The starting design is an antibody Fv set against a mostly helical surface of an Acinetobacter HTH iclR-type domain-containing protein. Every structure and binding outcome here comes from computation rather than experiment.

Target: MSKEYDFQTMDWCPSMHAVTQGEKMIRVLRQMMAKRGKTSVSDVMVLMEGNRRTVQRYLGQLEQAGYIQRDGATPAGFTVTEKTKQIFTVKVAA

Starting design: VH: QVQLVQSGAEVKKPGASVKVSCKAFGYTFTKYIIHWVRQAPGQGLEWVGWISPFFDITNYAQKFQGRVTMTRDTSISTAYMELSRLRSDDTAVYYCAREDDGSFGFDIWGQGTMVTVSS VL: DIQMTQSPSSVSASVGDRVTIACRASESIDDFLNWYQQRPGKAPQLLIYAASNLQSGVPSRFSGSGSGTDFTLTINSLQPEDFATYYCQQDLSTPFTFGGGTKLEIK

The two are predicted to dock like this:
Amino acid sequence: MSKEYDFQTMDWCPSMHAVTQGEKMIRVLRQMMAKRGKTSVSDVMVLMEGNRRTVQRYLGQLEQAGYIQRDGATPAGFTVTEKTKQIFTVKVAA
Amino acid sequence: QVQLVQSGAEVKKPGASVKVSCKAFGYTFTKYIIHWVRQAPGQGLEWVGWISPFFDITNYAQKFQGRVTMTRDTSISTAYMELSRLRSDDTAVYYCAREDDGSFGFDIWGQGTMVTVSS
Amino acid sequence: DIQMTQSPSSVSASVGDRVTIACRASESIDDFLNWYQQRPGKAPQLLIYAASNLQSGVPSRFSGSGSGTDFTLTINSLQPEDFATYYCQQDLSTPFTFGGGTKLEIK
Repeated sequence: MSKEYDFQTMDWCPSMHAVTQGEKMIRVLRQMMAKRGKTSVSDVMVLMEGNRRTVQRYLGQLEQAGYIQRDGATPAGFTVTEKTKQIFTVKVAA
Repeated sequence: QVQLVQSGAEVKKPGASVKVSCKAFGYTFTKYIIHWVRQAPGQGLEWVGWISPFFDITNYAQKFQGRVTMTRDTSISTAYMELSRLRSDDTAVYYCAREDDGSFGFDIWGQGTMVTVSS
Repeated sequence: DIQMTQSPSSVSASVGDRVTIACRASESIDDFLNWYQQRPGKAPQLLIYAASNLQSGVPSRFSGSGSGTDFTLTINSLQPEDFATYYCQQDLSTPFTFGGGTKLEIK
């Protein structure tokens, strides 16, 4: 019995996981753009699953990647950057 | 001045429903999350749930899931909490409170609404 | 759910005294801990957020300390208006649970 289905070359489906994480990011960023003024950690907790620690870490990662910026308050408020606005600005050719 | 003003006291029979209103003054209503907290007579505080008025998205404590509904009307800066299938142990003062976007604490509270459930 | 335990349940003290109130969480909540004051017949009022930050307008005789599971509210030099019930609350994860309260009474 030597036929082994080669599970070692079958990675976990990173495209499905990556798509799901990308959908979360798109939803969060789009909702932040819709809200005038700053977005708080609690605002994002309403939008996604996670406790405050998890959401704070996620927002820190989005900031580190240049998608959002903080206002220096304690606790911090966040707004989207020009990078994010440009991603969501698409001209459709006529 | 910033304040939350709640509707008046209610007396209800078991099995009925109650809807409490919470009107915001002096700030942009949709900018802040609204929490609902209750306090039975002589007892401590119990978190019921929250609503984002901007997103119209809610989350409820598990013990109220299926009996509570939180809504809002942004045109009149008012949040609502409706509790159905009332029981005597739902007798409490019900508070709405605003979450400060800088501190996460509940910085502004309504005056409270007494809901009495009795036969 | 995260359980919040306050002690003592009540304390008697005199004007000018220093009082310490303890709050313990059933699991680590980092510094996601608020303190509220509730005078009889009134809504709660925020005193301390993020374990140690004084809310605007709160007298400096109030202070908070702790992180993780063990937290303390301290009131230095009690004033007549400080006789009230005090609640801790975690805001790490829903449901945002409160402690059972500590009633501070005049001796």

Numbering is sequential along each chain, and binder residues are marked VH or VL. On one side, VH Trp50, Phe54, Phe55 and Ile57 cover a patch that includes target Gln31, Lys35, Met45, Val46 and Leu47. On the other, VH Phe104 and VL Phe32 lie against target Arg52, while VL Asp91 and Asp30 form salt bridges with target Arg52 and Arg53, respectively. Each design is made from, and compared with, the best one so far, called the reference.

## Design 1: VH I33M

VH Ile33 rests on target Ser42. For the I33M variant, the predicted strength of binding grows, and it becomes the reference. The methionine only grazes target Ser42, Asp43 and Val46, so its contacts do not readily explain the gain.

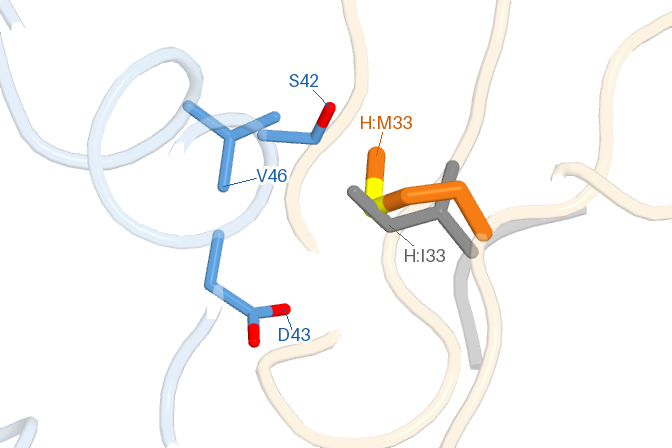
VH I33M, with the old side chain in gray, the new in orange, and target Ser42, Asp43 and Val46 in blue. The close-ups each come from a single predicted structure, whose polar contacts are dashed; a bond that most other predictions lack is treated as absent in the text.

## Design 2: VH I57R, VL D30Y

VH Ile57 touches target Val46, and VL Asp30 pairs with target Arg53. As a result of these mutations, predicted affinity decreases sharply. No reliable pose emerges. Losing the salt bridge is a plausible cause, though the two changes cannot be separated.

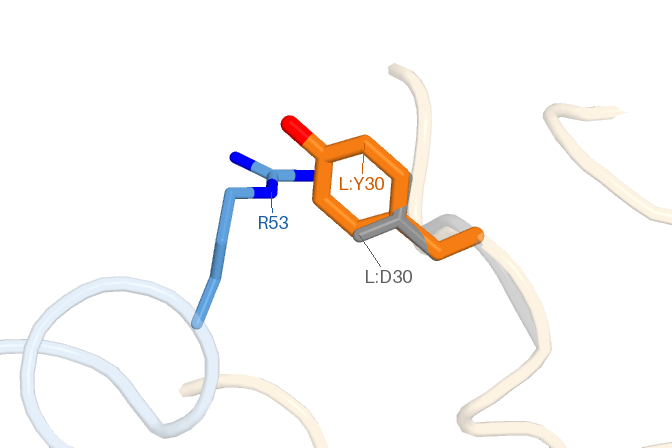
VL D30Y laid onto the reference pose, beside target Arg53.

## Design 3: VH F104Y, VL F96I

VH Phe104 contacts target Val41, Arg52 and Pro75, while VL Phe96 meets target Met45. Modelled binding by this variant trails far behind that of the reference. Its placement is uncertain, but the added hydroxyl may be hard to bury, or isoleucine may cover target Met45 poorly.

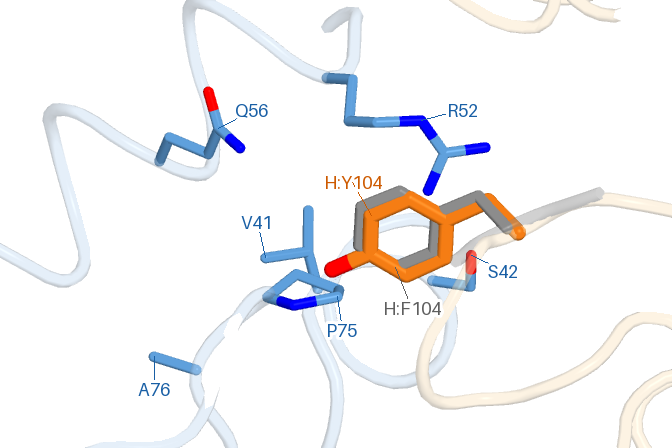
VH F104Y among target Val41, Arg52, Gln56 and Pro75.

## Design 4: VL D91I

In the current reference, VL Asp91 hydrogen-bonds to target Arg52 through its own backbone. For the D91I variant, the computed strength of binding shrinks. Isoleucine keeps that bond and packs against the arginine, while VH Phe55 loses contact with target Asp43. A negative charge probably suits this neighbourhood better than a hydrocarbon does.

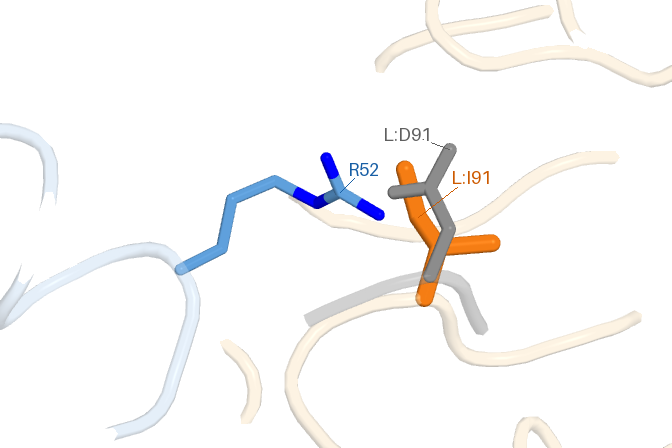
VL D91I next to target Arg52.

## Design 5: VH I57Y, VL F96M

VH Ile57 and VL Phe96 sit on target Val46 and Met45, respectively. With both replaced, predicted affinity decreases steeply. The pose shifts: VH Tyr57 hydrogen-bonds to target Gln31 and lies against Asp43 and Val46, while VL Met96 merely brushes target Arg52. New contacts form with target Pro75, but VH Phe54 leaves target Ala34 and Lys35, and VH Phe55 leaves target Leu47. The lost packing apparently outweighs the gains.

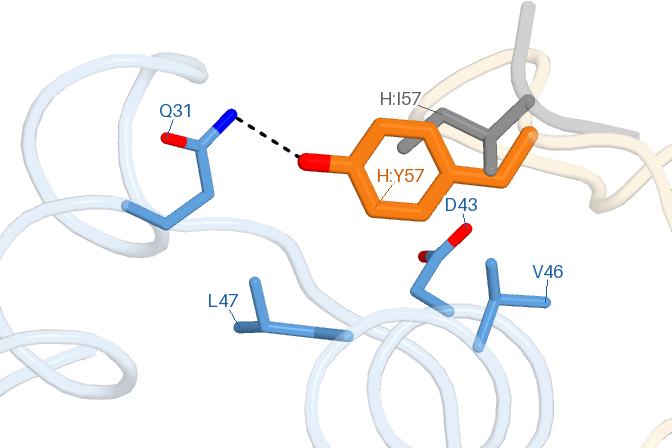
VH I57Y near target Gln31, Asp43 and Val46, with the old binder laid onto the new pose.

## Design 6: VH F55Y, VH D101P

VH Phe55 lies against target Gln31, Lys35, Asp43 and Leu47, and VH Asp101 just reaches target Pro75. Predicted binding by this variant surpasses that of the reference, so both mutations are carried forward. VH Tyr55 retains most of the packing and adds a hydrogen bond to the backbone of target Gln31. VH Pro101 skims target Ser40, and VH Phe104 loses target Pro75. The new bond, a stiffer loop, or both could explain the gain.

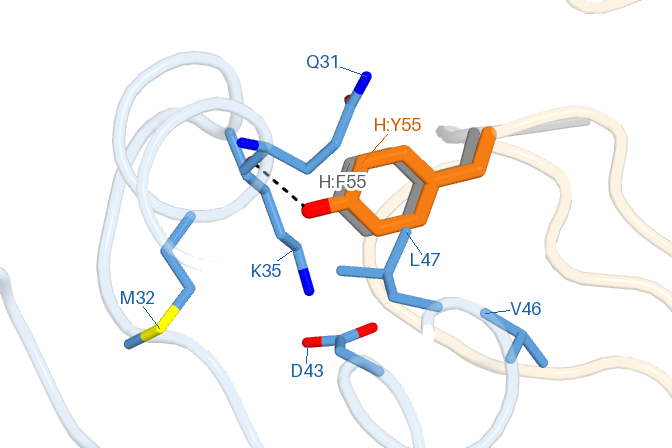
VH F55Y with target Gln31, Lys35, Asp43 and Leu47.

## Design 7: VH F104D, VL F96E

VH Phe104 covers target Val41 and Arg52, and VL Phe96 covers target Met45. For this doubly acidic variant, the expected strength of binding shrinks greatly. No dependable structure results. Placing charges against valine and methionine, where rings used to sit, is probably costly.

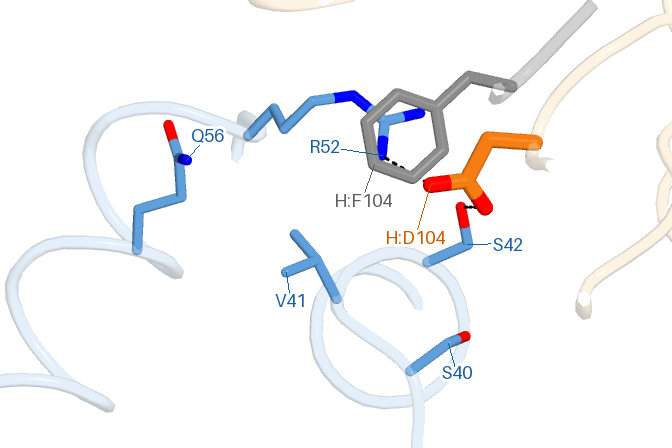
VH F104D with target Val41, Ser42, Arg52 and Gln56.

## Design 8: VL D30Y, VL F96Y

VL Asp30 forms its salt bridge with target Arg53, and VL Phe96 touches target Met45. As a result of the two tyrosines, computed affinity decreases markedly. The binding mode is unresolved. As in design 2, the missing acid is a suspect, although the hydroxyl at VL 96 may contribute.

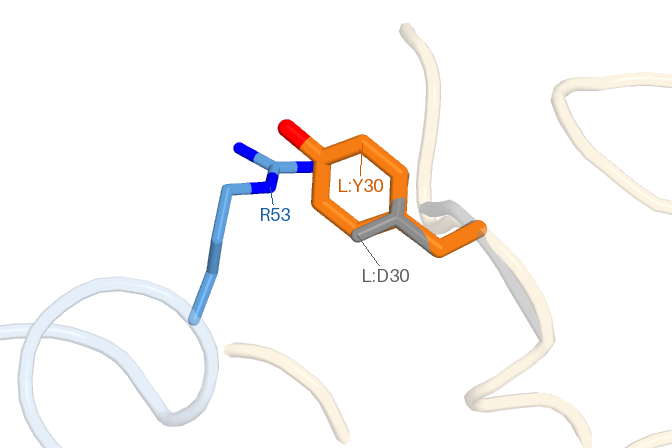
VL D30Y superimposed on the reference pose, with target Arg53.

## Design 9: VL D30T

Here VL Asp30, the partner of target Arg53, changes alone. Predicted binding by the D30T variant falls far short of the reference, with no trustworthy pose. Threonine is small and polar but neutral, which suggests that the charge itself matters.

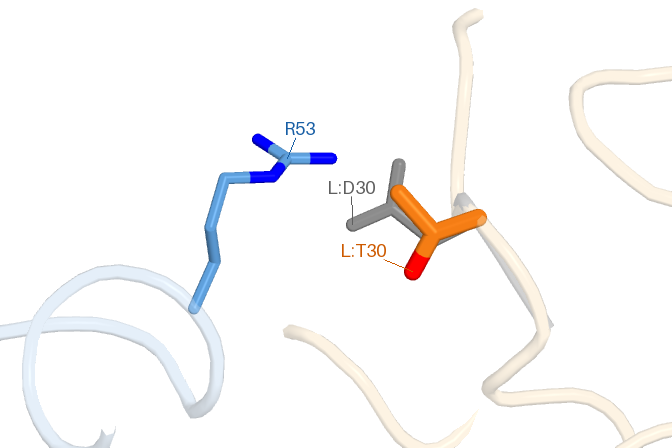
VL D30T laid onto the reference pose, near target Arg53.

## Design 10: VL D30T, VL D91E

In this reference, VL Asp30 and Asp91 form salt bridges with target Arg53 and Arg52, respectively. For the double variant, the modelled strength of binding shrinks severely, and its position is uncertain. D30T is damaging by itself, so this says little about glutamate at VL 91.

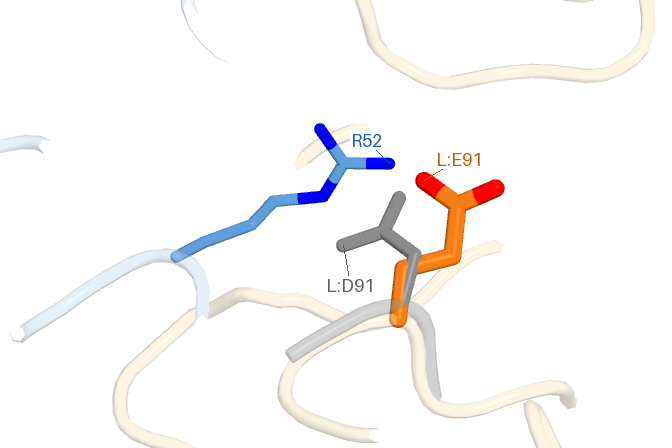
VL D91E overlaid on the reference pose, beside target Arg52.

## Design 11: VL F32W

VL Phe32 lies against target Arg52 and Gln56. As a result of F32W, predicted affinity decreases sharply. No convincing pose is found. Tryptophan is still aromatic, so its size or shape is the likely problem.

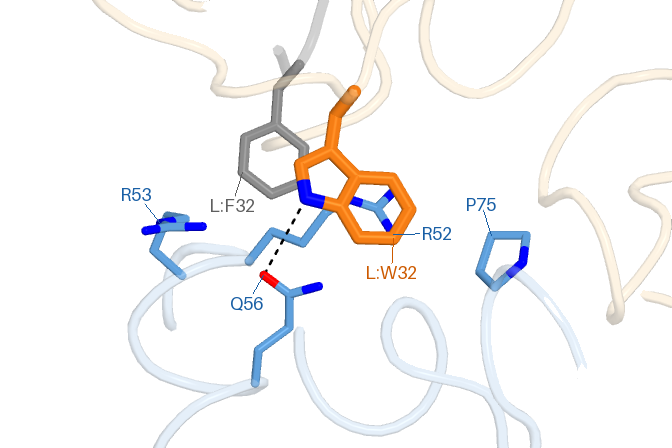
VL F32W among target Arg52, Arg53, Gln56 and Pro75.

## Design 12: VH G102L, VL F32S

VH Gly102 lightly touches target Pro75, while VL Phe32 contacts target Arg52 and Gln56. Computed binding by this variant trails the reference by a wide margin. The complex cannot be placed reliably. Serine may give up useful ring packing, and leucine may crowd its loop.

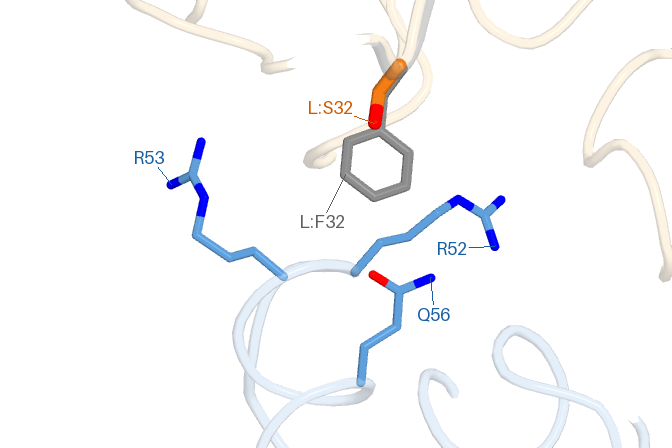
VL F32S laid onto the reference pose, with target Arg52, Arg53 and Gln56.

## Design 13: VH M33Y, VH Y55T

VH Met33 rests on target Ser42. VH Tyr55 touches target Gln31, Asp43 and Leu47, and bonds to the backbone of the first. For this variant, the predicted strength of binding shrinks drastically, leaving no clear pose. Threonine is probably too short to replace the ring, and tyrosine may be too bulky at VH 33.

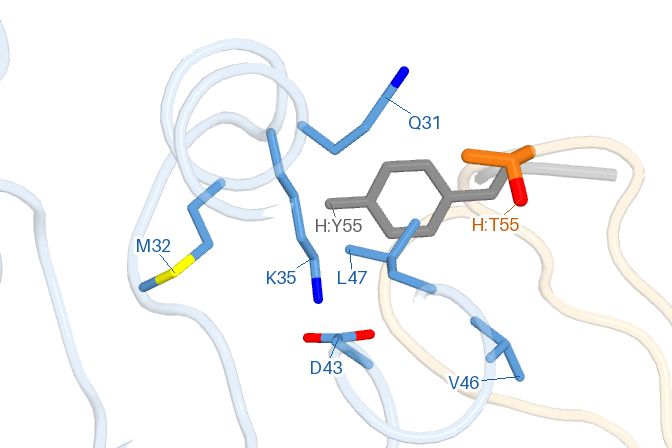
VH Y55T overlaid on the reference pose, near target Gln31, Asp43 and Leu47.

## Design 14: VH M33Y, VL D91A

VH Met33 contacts target Ser42, and VL Asp91 holds target Arg52 by a salt bridge and a backbone hydrogen bond. With these mutations, expected affinity decreases greatly. The geometry is unresolved, and either crowding or the lost charge could be responsible.

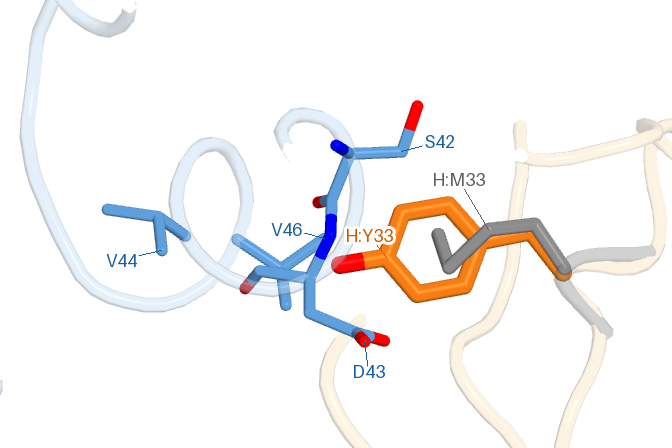
VH M33Y laid onto the reference pose, beside target Ser42, Asp43, Val44 and Val46.

## Design 15: VH F54M, VH I57K

VH Phe54 sits on target Ala34 and Lys35, and VH Ile57 on target Val46. Modelled binding by this variant surpasses that of the reference, which it replaces. VH Met54 lies along target Lys35, Gly37 and Lys38, while VH Lys57 still touches target Val46. VH Lys31 and Tyr32 gain target Pro75, and VH Met33 gains target Asp43, although VH Tyr55 loses its bond to target Gln31. Flexible side chains may let VH settle more closely, but neither mutation can be credited alone.

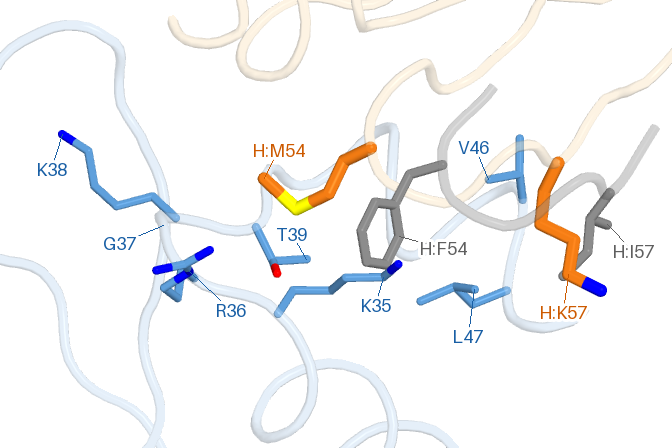
VH F54M and I57K with target Lys35, Gly37, Lys38 and Val46.

## Design 16: VH Y55L, VL F32W

VH Tyr55 now hydrogen-bonds to target Thr39 and also contacts target Gln31, Lys35, Asp43 and Leu47. VL Phe32 meets target Arg52, Arg53 and Gln56. For this variant, the predicted strength of binding shrinks steeply. The leucine keeps only target Asp43 and Leu47, the tryptophan loses target Arg53, and VH packing thins elsewhere. F32W was already harmful alone, so the leucine's share is unclear.

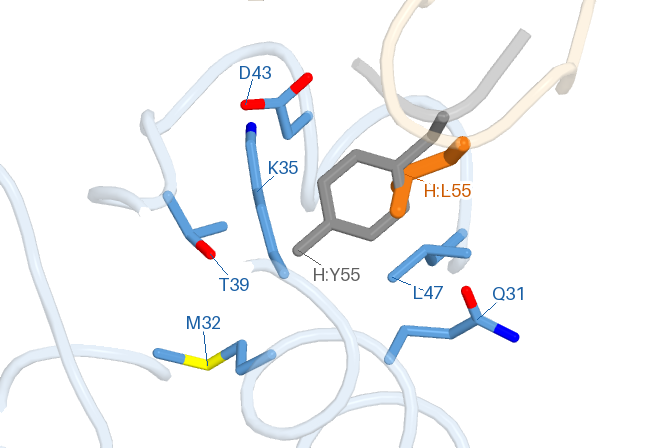
VH Y55L among target Gln31, Lys35, Thr39, Asp43 and Leu47.

## What the target asks of a binder

The best overall is design 15, which carries VH I33M, F54M, F55Y, I57K and D101P and is predicted to bind far better than the start.

Final design: VH: QVQLVQSGAEVKKPGASVKVSCKAFGYTFTKYMIHWVRQAPGQGLEWVGWISPMYDKTNYAQKFQGRVTMTRDTSISTAYMELSRLRSDDTAVYYCAREDPGSFGFDIWGQGTMVTVSS VL: DIQMTQSPSSVSASVGDRVTIACRASESIDDFLNWYQQRPGKAPQLLIYAASNLQSGVPSRFSGSGSGTDFTLTINSLQPEDFATYYCQQDLSTPFTFGGGTKLEIK

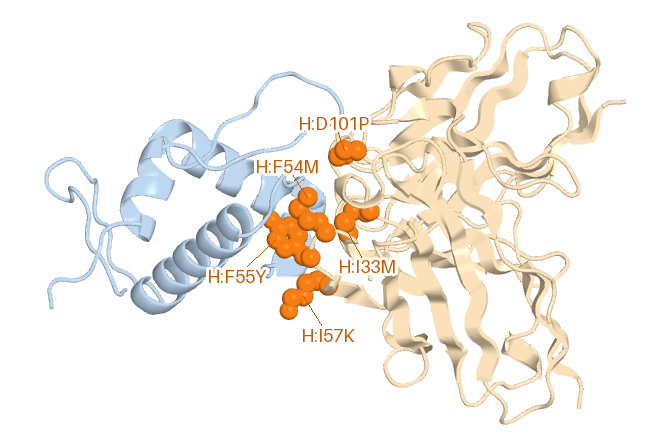
The final complex, with the target in pale blue, the binder in pale orange, and side chains that differ from the start as orange spheres.

Around target Arg52 and Arg53, the predictions favor aspartates at VL 30 and 91 and phenylalanine at VL 32, each supported by a single mutation. They also favor keeping VH Phe104 on target Val41 and Arg52, and VL Phe96 on target Met45, though these were changed only in double mutants. VH Trp50, VH Glu99 and VL Leu92 also line the interface but were never varied.

Toward target residues 31 to 47, the predictions allow more change. They favor methionine at VH 33 and, on evidence from paired mutations, tyrosine at VH 55 with proline at VH 101, and methionine at VH 54 with lysine at VH 57. They argue against removing the acids near the target's arginines, enlarging VL Phe32, or trading interface rings for small or charged side chains.